Designing a nanobody against a polymerase beta nucleotidyltransferase domain

How can a few protein loops fit a surface where acidic side chains, lysines and hydrophobic groups lie close together? Covering a charge costs it its water, so each contact has to offer something in return. That is the problem at this site on a polymerase beta nucleotidyltransferase domain-containing protein from the PVC group.

Target sequence, possibly one domain of the protein: MVKFVTERENEILQGVIKILKKDLAPRRIILFGSRAKGKFQKGSDFDFAVDLKKPDFNIERKIKEKIEAISGLYGVDVVYLKSVDEGFRKIVQKTGKVIYER

Starting nanobody (VHH): QVQLVESGGGLVQAGGSLRLSCAASGFTGIVWRMEWYRQAPGKEREGVATVGRGGHGTRYADSVKGRFTISRDNAKNTVYLQMNSLKPEDTAVYYCNVQIIYGNGDDYEYWGQGTQVTVSA

A model of the two together, with the target as the first chain:
Amino acid sequence: MVKFVTERENEILQGVIKILKKDLAPRRIILFGSRAKGKFQKGSDFDFAVDLKKPDFNIERKIKEKIEAISGLYGVDVVYLKSVDEGFRKIVQKTGKVIYER
Amino acid sequence: QVQLVESGGGLVQAGGSLRLSCAASGFTGIVWRMEWYRQAPGKEREGVATVGRGGHGTRYADSVKGRFTISRDNAKNTVYLQMNSLKPEDTAVYYCNVQIIYGNGDDYEYWGQGTQVTVSA
């Protein structure tokens, strides 16, 4: 089931993509979870994944701060696929929606 | 059937510590997010702490930062909440919540039955 994305939610999506591209330069950004499947409610979390190892704490903290500045009350998670187990990585790669790729 | 078994609640004096655990079993998917919530009498259920797979997405409510630590053991599909420097205001029923993603990409949310934490003055 596909649900319409509000203007605010689209702003968050595009803003997070810009932050991740600038700060991490990933080859791909994947949206997964309920939003990738169209099973989300208004206000549901955004779950992003990148094909990178988790950066050091200070870099990750700064990225989280930038994202929170644009996401407001919406929850946003970023998963670093080279820093998770193979089983989870494969599911995200197989079933997630690639929303940016170079 | 997905089962969540919570433990570790109880009565403790202010300043004390408790460790909650919640073990998830009975499924073929992968637990990618595990959370703790709490509900005090007369109040709405509130989020306490969240941890994603590999430690990603770790978050805490402001009221517990620096005192509580969430962690997970993926081999056991178990989430923990180490609660230190407990205050009477931490008294609540604590609920485990897990999100499981399956091979077809569907994900589901599951709730535990809750465990009581009581902090005496």

Every structure and outcome here is computed, and none is measured. Residues are numbered sequentially along each chain, with no antibody numbering scheme. Substitutions are always in the binder, and each mutant is made from, and compared with, the best design so far.

1. Q: Q99, in CDR3, has no contacts we can assign, because the starting design has no reliable placement on the target. True or false: Q99K weakens predicted binding. A: False, it strengthens it. K99 forms a salt bridge with target D45, and a positive charge probably helps locate the binder on this acidic patch. Q99K is carried forward.

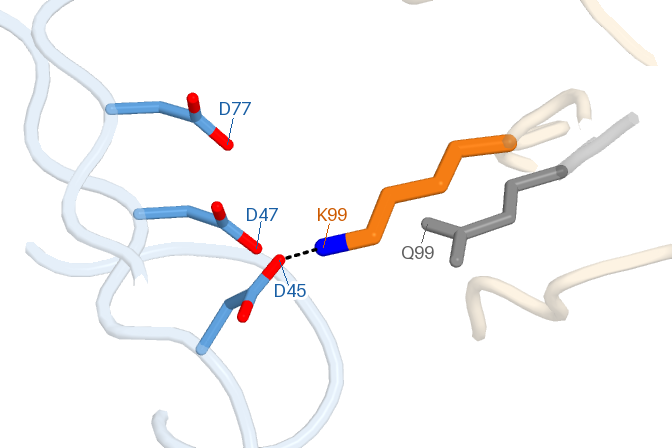
Q99K beside target D45, D47 and D77, with the old side chain gray, the new one orange and target residues blue. These views use one predicted model apiece and draw its polar contacts as dashes; some don't hold up in repeat predictions, and the text doesn't count them.

2. Q: N104, in CDR3, makes a backbone hydrogen bond to target K37. Is my colleague right that N104H is predicted to bind more poorly? A: Yes. The hydrogen bond survives and binder R33 gains contact with target D45, but the bridge from binder K99 to D45 is lost. The larger ring may shift the loop. The substitution is dropped.

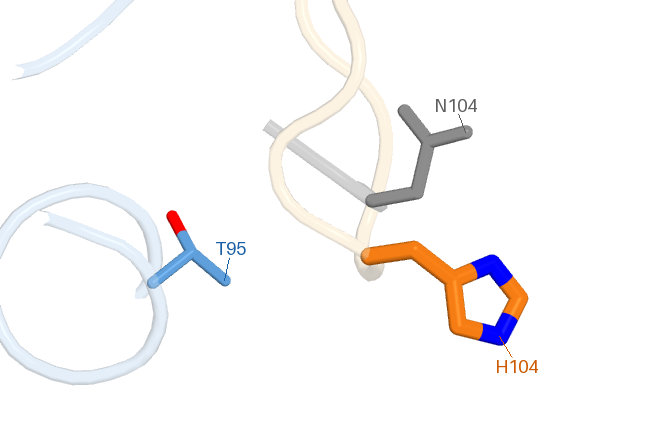
N104H with target T95.

3. Q: What verdict would you give N104F, at that same position bonded to target K37? A: Very unfavourable; predicted binding falls sharply and the binder has no dependable placement. Together with histidine, this suggests that bulky rings fit poorly here. N104 stays.

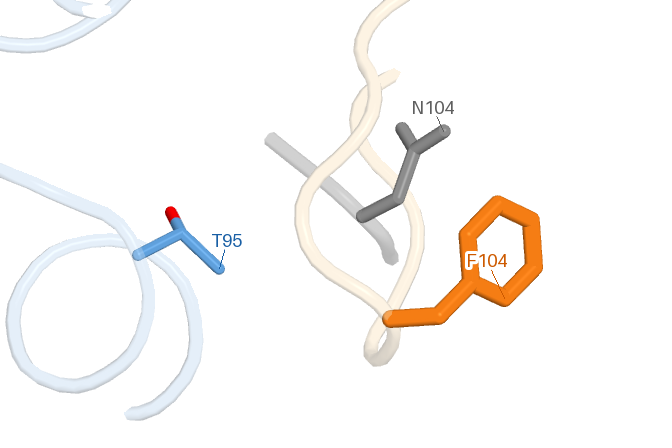
N104F with target T95.

4. Q: D107, in CDR3, rests against target G33 and lies near the like charge of target D47. Tell me plainly whether D107V helps or harms predicted binding. A: It harms it. Valine keeps the G33 contact and removes the charge, while binder R33 gains target D45 and binder H56 gains target K54 and Y80. These contacts do not explain the decline. D107 stays.

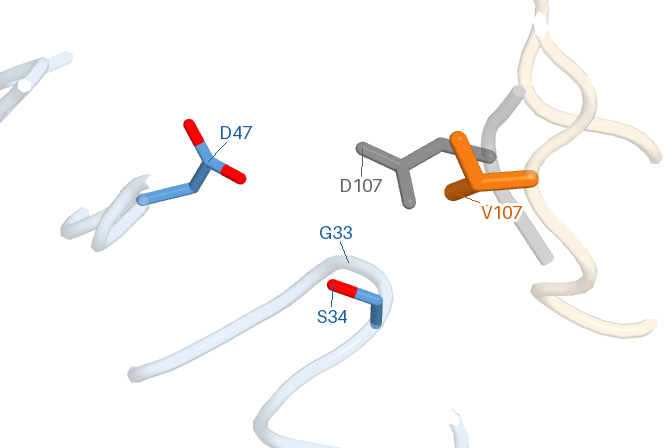
D107V with target G33, S34 and D47.

5. Q: In CDR3, Y102 grazes target I91, while D106 forms salt bridges with target K37 and K39 and leans on the latter. With Y102H+D106S, would the modelled binder hold on more firmly? A: No, less firmly, and its position becomes uncertain. Losing the charge that pairs with the lysines is a plausible cause, but neither substitution is tested alone. Both are dropped.

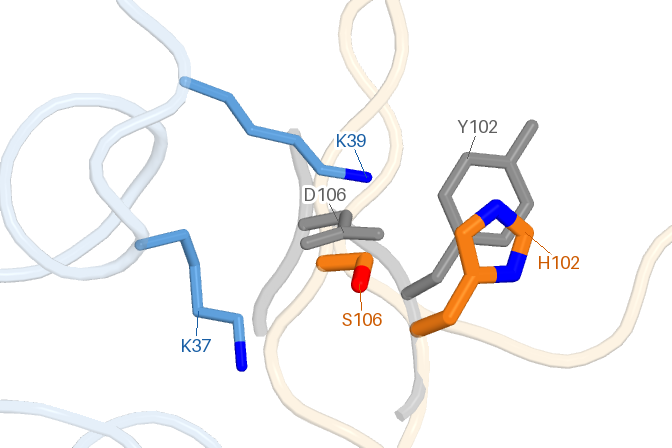
Y102H+D106S with target K37 and K39.

6. Q: G105, in CDR3, lightly brushes target G33, K37, I91 and T95. Is predicted binding worse or better with G105S? A: Much worse, with no trustworthy model of the complex. There may be no room for a side chain, or the loop may need backbone angles that glycine adopts most easily. G105 stays.

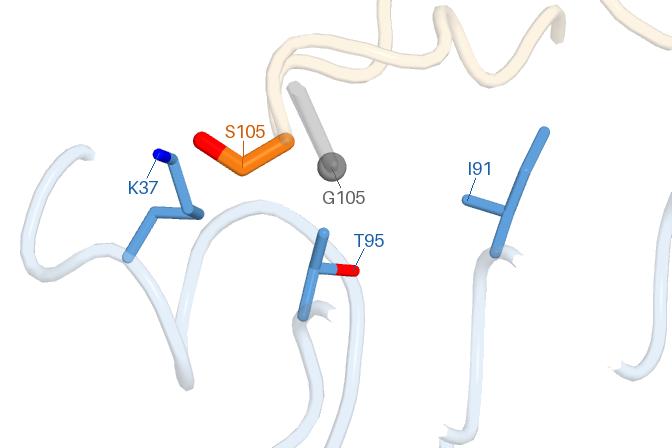
G105S laid onto the earlier design's pose, with target K37, I91 and T95.

7. Q: R53, in CDR2, lies against target D85 and F88 and forms a salt bridge with D85. True or false: R53K weakens predicted binding. A: False; it barely shifts. Lysine touches both residues without making the bridge, which suggests that this charge pair contributes little. R53 is retained.

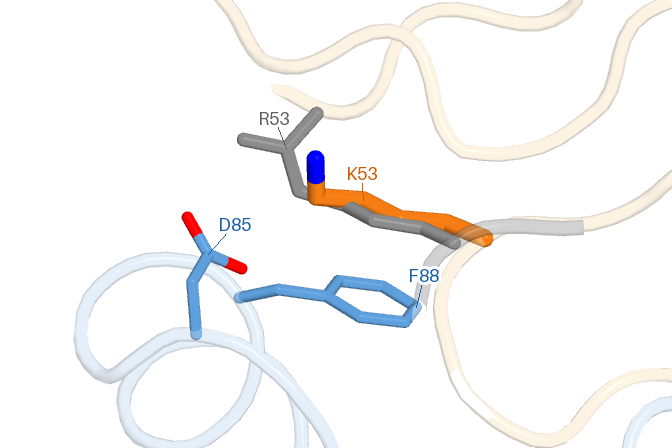
R53K with target D85 and F88.

8. Q: G55, in CDR2, just reaches target K54, and G105 skims target G33, K37, I91 and T95. My colleague expects G55I+G105S to bind more poorly; do the predictions agree? A: Yes, and the binder finds no settled position. G105S is damaging alone and could account for this, so the effect of G55I remains unclear. Neither is kept.

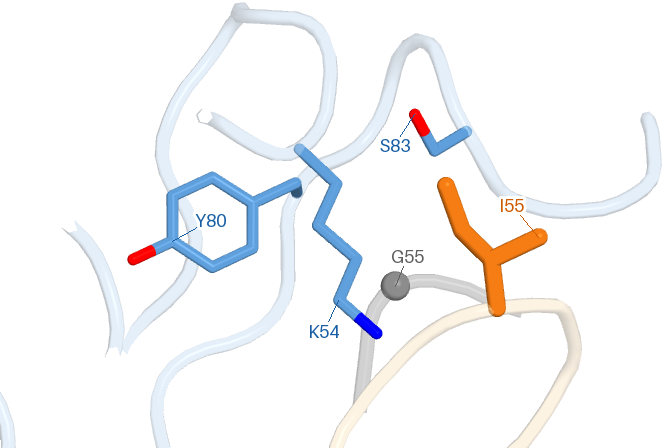
G55I laid onto the earlier design's pose, with target K54, Y80 and S83.

9. Q: In CDR3, I101 nestles against target F88 and I91, and D106 pairs with target K37 and K39. What is your verdict on I101Y+D106H? A: Strongly unfavourable; predicted binding drops steeply and no reliable placement remains. Tyrosine may crowd the hydrophobic patch, and histidine gives up the negative charge, but their effects cannot be separated. Both are discarded.

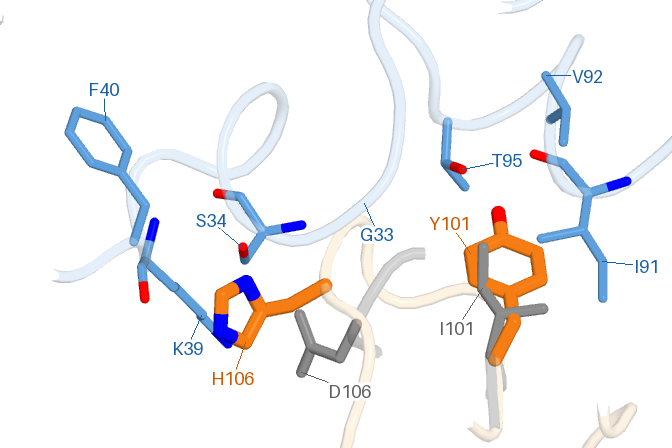
I101Y+D106H laid onto the earlier design's pose, with target residues including K39, F40, I91 and V92.

10. Q: Binder N104 has its backbone hydrogen bond to target K37. Plainly, does N104S help or harm predicted binding? A: Neither, really. Serine preserves that bond, although binder D106 loses its salt bridge with K37. A small polar side chain seems sufficient where the rings fare poorly. N104 is retained.

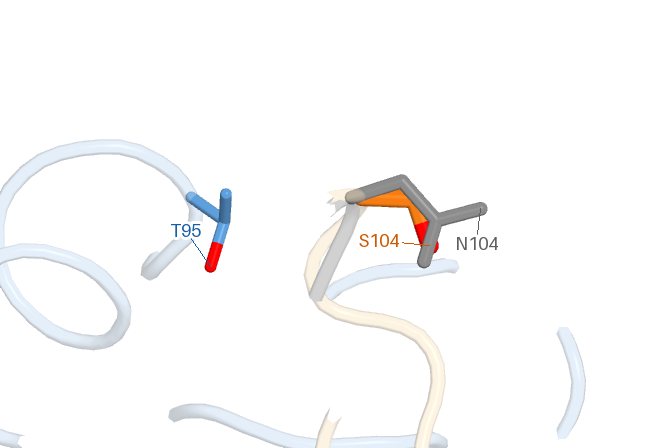
N104S with target T95.

11. Q: I30, in CDR1, sits against target G87, F88 and I91. Would I30V give a firmer predicted hold? A: No, about as firm as before. The shorter valine loses G87 but keeps F88 and I91, apparently enough hydrophobic contact, and binder H56 gains target K54. I30 stays.

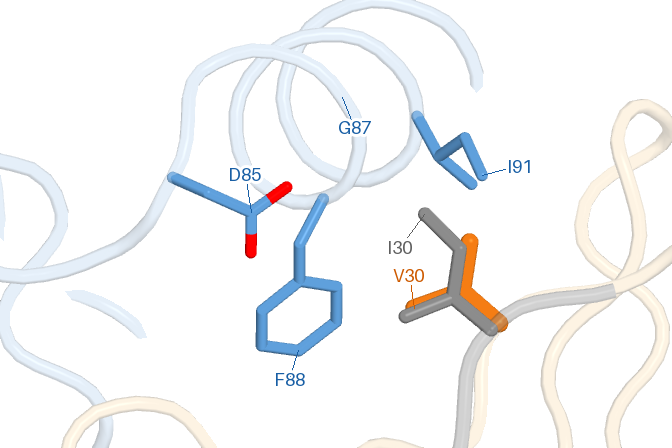
I30V with target G87, F88 and I91.

12. Q: Is predicted binding worse or better with N104P, at the position whose backbone bonds to target K37? A: Far worse, and the binder can no longer be placed with confidence. Proline restricts the backbone and lacks an amide hydrogen, so it may disrupt the turn that presents this bond. It is dropped.

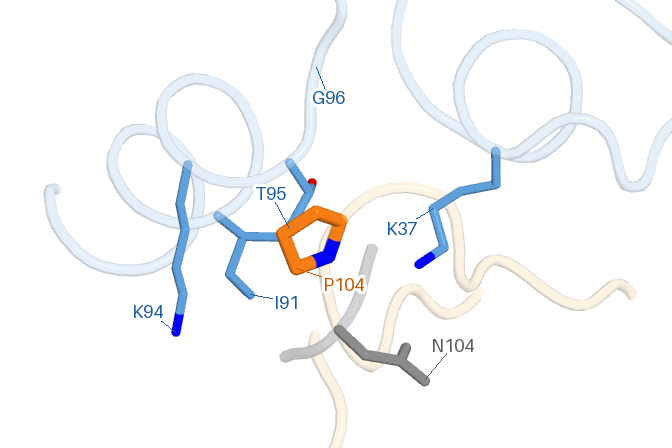
N104P laid onto the earlier design's pose, with target K37, I91, K94 and T95.

13. Q: Binder G105 makes glancing contact with target G33, K37, I91 and T95. True or false: G105V weakens predicted binding. A: True, greatly, and the docking becomes unreliable. Polar serine and hydrophobic valine both fare badly, pointing to space or backbone shape as the constraint. Glycine stays.

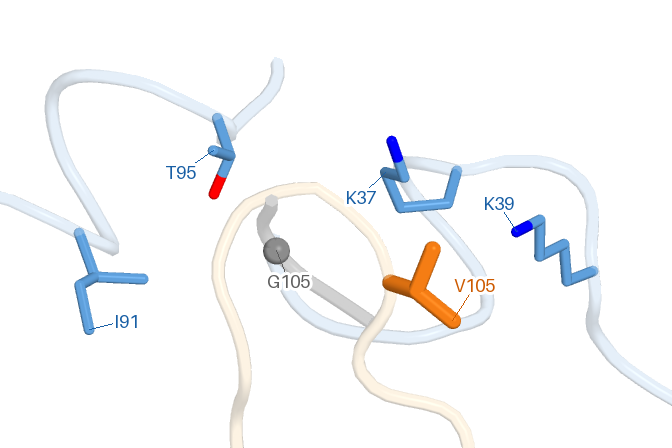
G105V laid onto the earlier design's pose, with target K37, K39, I91 and T95.

14. Q: K99, in CDR3, forms a salt bridge with target D45. My colleague thinks K99F is predicted to bind more poorly; what is your opinion? A: Your colleague is right. As with the original glutamine, no dependable complex emerges. Neither neutral residue can pair with an aspartate's charge, which supports a need for positive charge here. K99 stays.

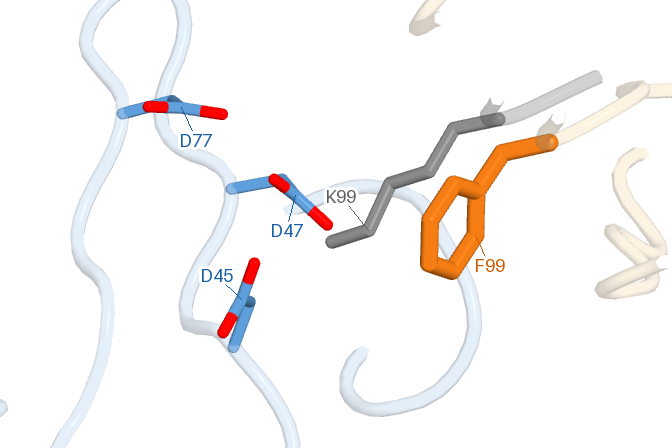
K99F with target D45, D47 and D77.

15. Q: E109, in CDR3, has no consistent contact with the target. What verdict would you give E109K? A: Favourable; predicted binding goes up. K109 forms a salt bridge with target D45, while binder W32 gains target V79 and binder H56 gains target K54 and Y80. Reversing the charge probably turns repulsion from the acidic patch into attraction. E109K joins Q99K in the best design so far.

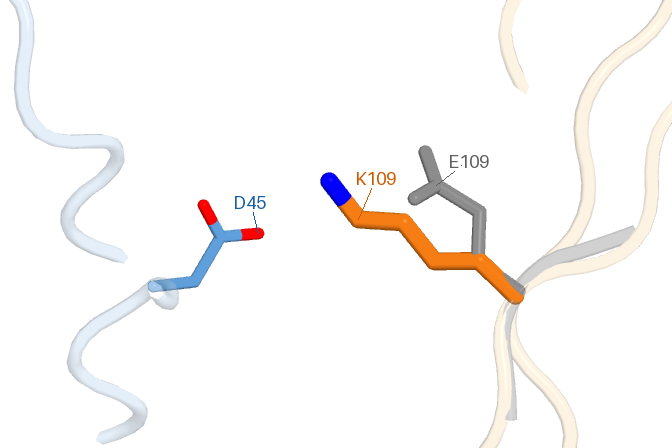
E109K with target D45.

16. Q: Binder I30 contacts target G87, F88 and I91; binder R53 contacts target F88 and bridges to D85. Tell me whether I30V+R53A helps or harms predicted binding. A: Neither, really. V30 keeps F88 and I91, and A53 meets target V84 and F88. Binder W32 and H56 lose target V79, and binder G57 loses its backbone hydrogen bond to target E60. The D85 bridge again looks dispensable. The pair is not kept.

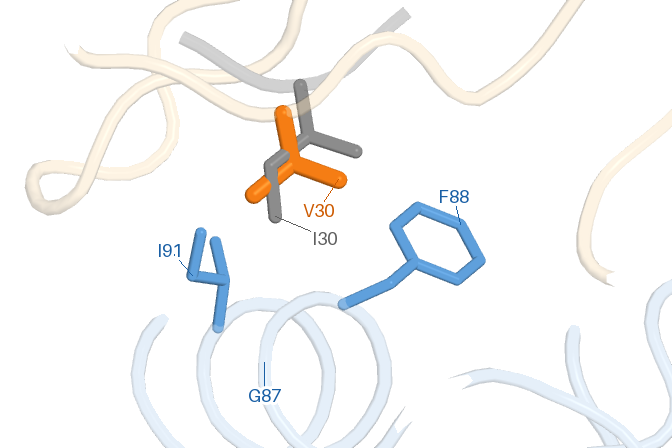
I30V with target G87, F88 and I91.

17. Q: G54, in CDR2, is in faint contact with target S83. Had it been replaced through G54D, would the predicted hold be firmer? A: No, less firm. D54 touches target V84 and hydrogen bonds to the backbone of target D85, but also sits near that residue's negative charge. Binder R33 loses contact with target D77, and binder R53 no longer lies against D85. Repulsion or lost glycine flexibility may outweigh the new bond. G54 stays.

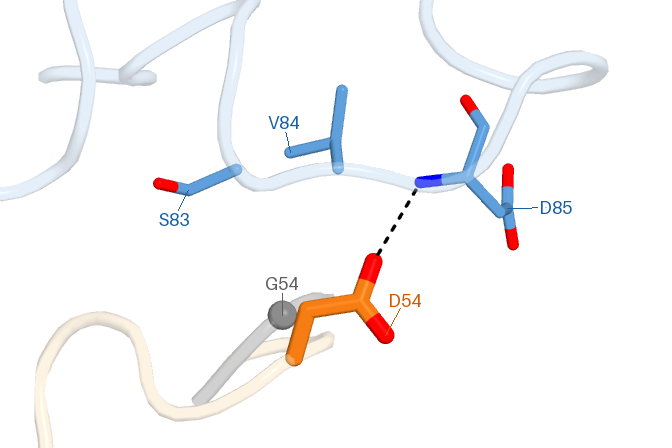
G54D with target S83, V84 and D85.

18. Q: G52, in CDR2, makes no lasting target contact, and G103, in CDR3, grazes target I91, K94 and T95. Is predicted binding worse or better with G52L+G103E? A: Much better. L52 settles against target D77, while binder R33 loses its snug fit against that residue. E103 only brushes I91 and T95. Leucine may fill a gap, but these modest changes do not explain so large a gain, and neither substitution can be credited alone. Both are carried forward.

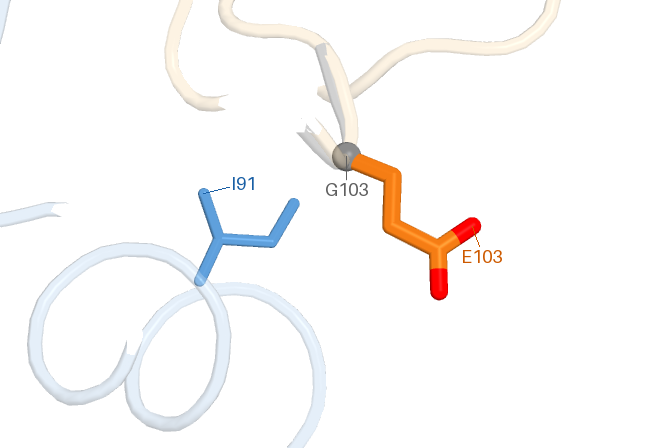
G103E with target I91.

The best design overall is G52L+Q99K+G103E+E109K. It is predicted to bind far better than the start, and its modelled interface is confident.

Final sequence: QVQLVESGGGLVQAGGSLRLSCAASGFTGIVWRMEWYRQAPGKEREGVATVLRGGHGTRYADSVKGRFTISRDNAKNTVYLQMNSLKPEDTAVYYCNVKIIYENGDDYKYWGQGTQVTVSA

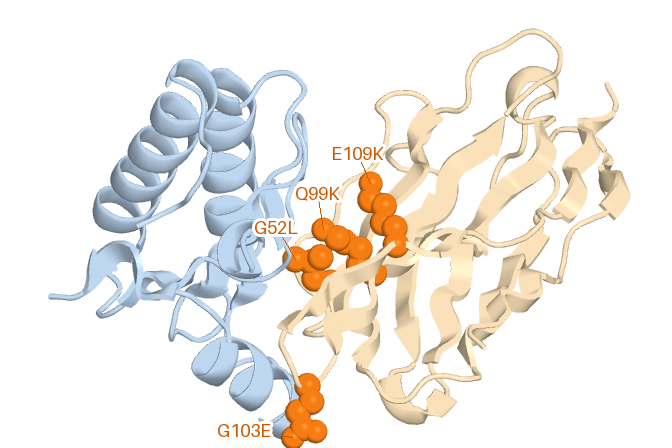
The whole final complex, with the target pale blue, the binder pale orange and side chains that differ from the start as orange spheres.

What does this target want from a binder? The predictions favor positive charge facing its acidic patch. In the final model, binder K99 bridges to target D45 and D47, and binder R33 to D45 and D77. Lysine is also favored at binder position 109, although its own bridge is not seen in that model. Target K37 and K39 are met by a negative charge, binder D106, whose importance is tested only in double mutants.

Hydrophobic binder residues I30 and I101 cover target F88 and I91, with valine tolerated at 30, and binder W32 spans target F32, D47, D77, V79 and F88. In CDR2, H56 meets target K54 and Y80, while G57 and T58 make backbone hydrogen bonds to target E60 and K64. Binder position 53 is forgiving, and L52 and E103 are favored as a pair.

In CDR3, the predictions favor glycine at 105, asparagine or serine at 104, and aspartate over valine at 107. They count against aromatic rings or proline at binder position 104, side chains at 105, a neutral residue at 99, and aspartate at 54 beside target D85.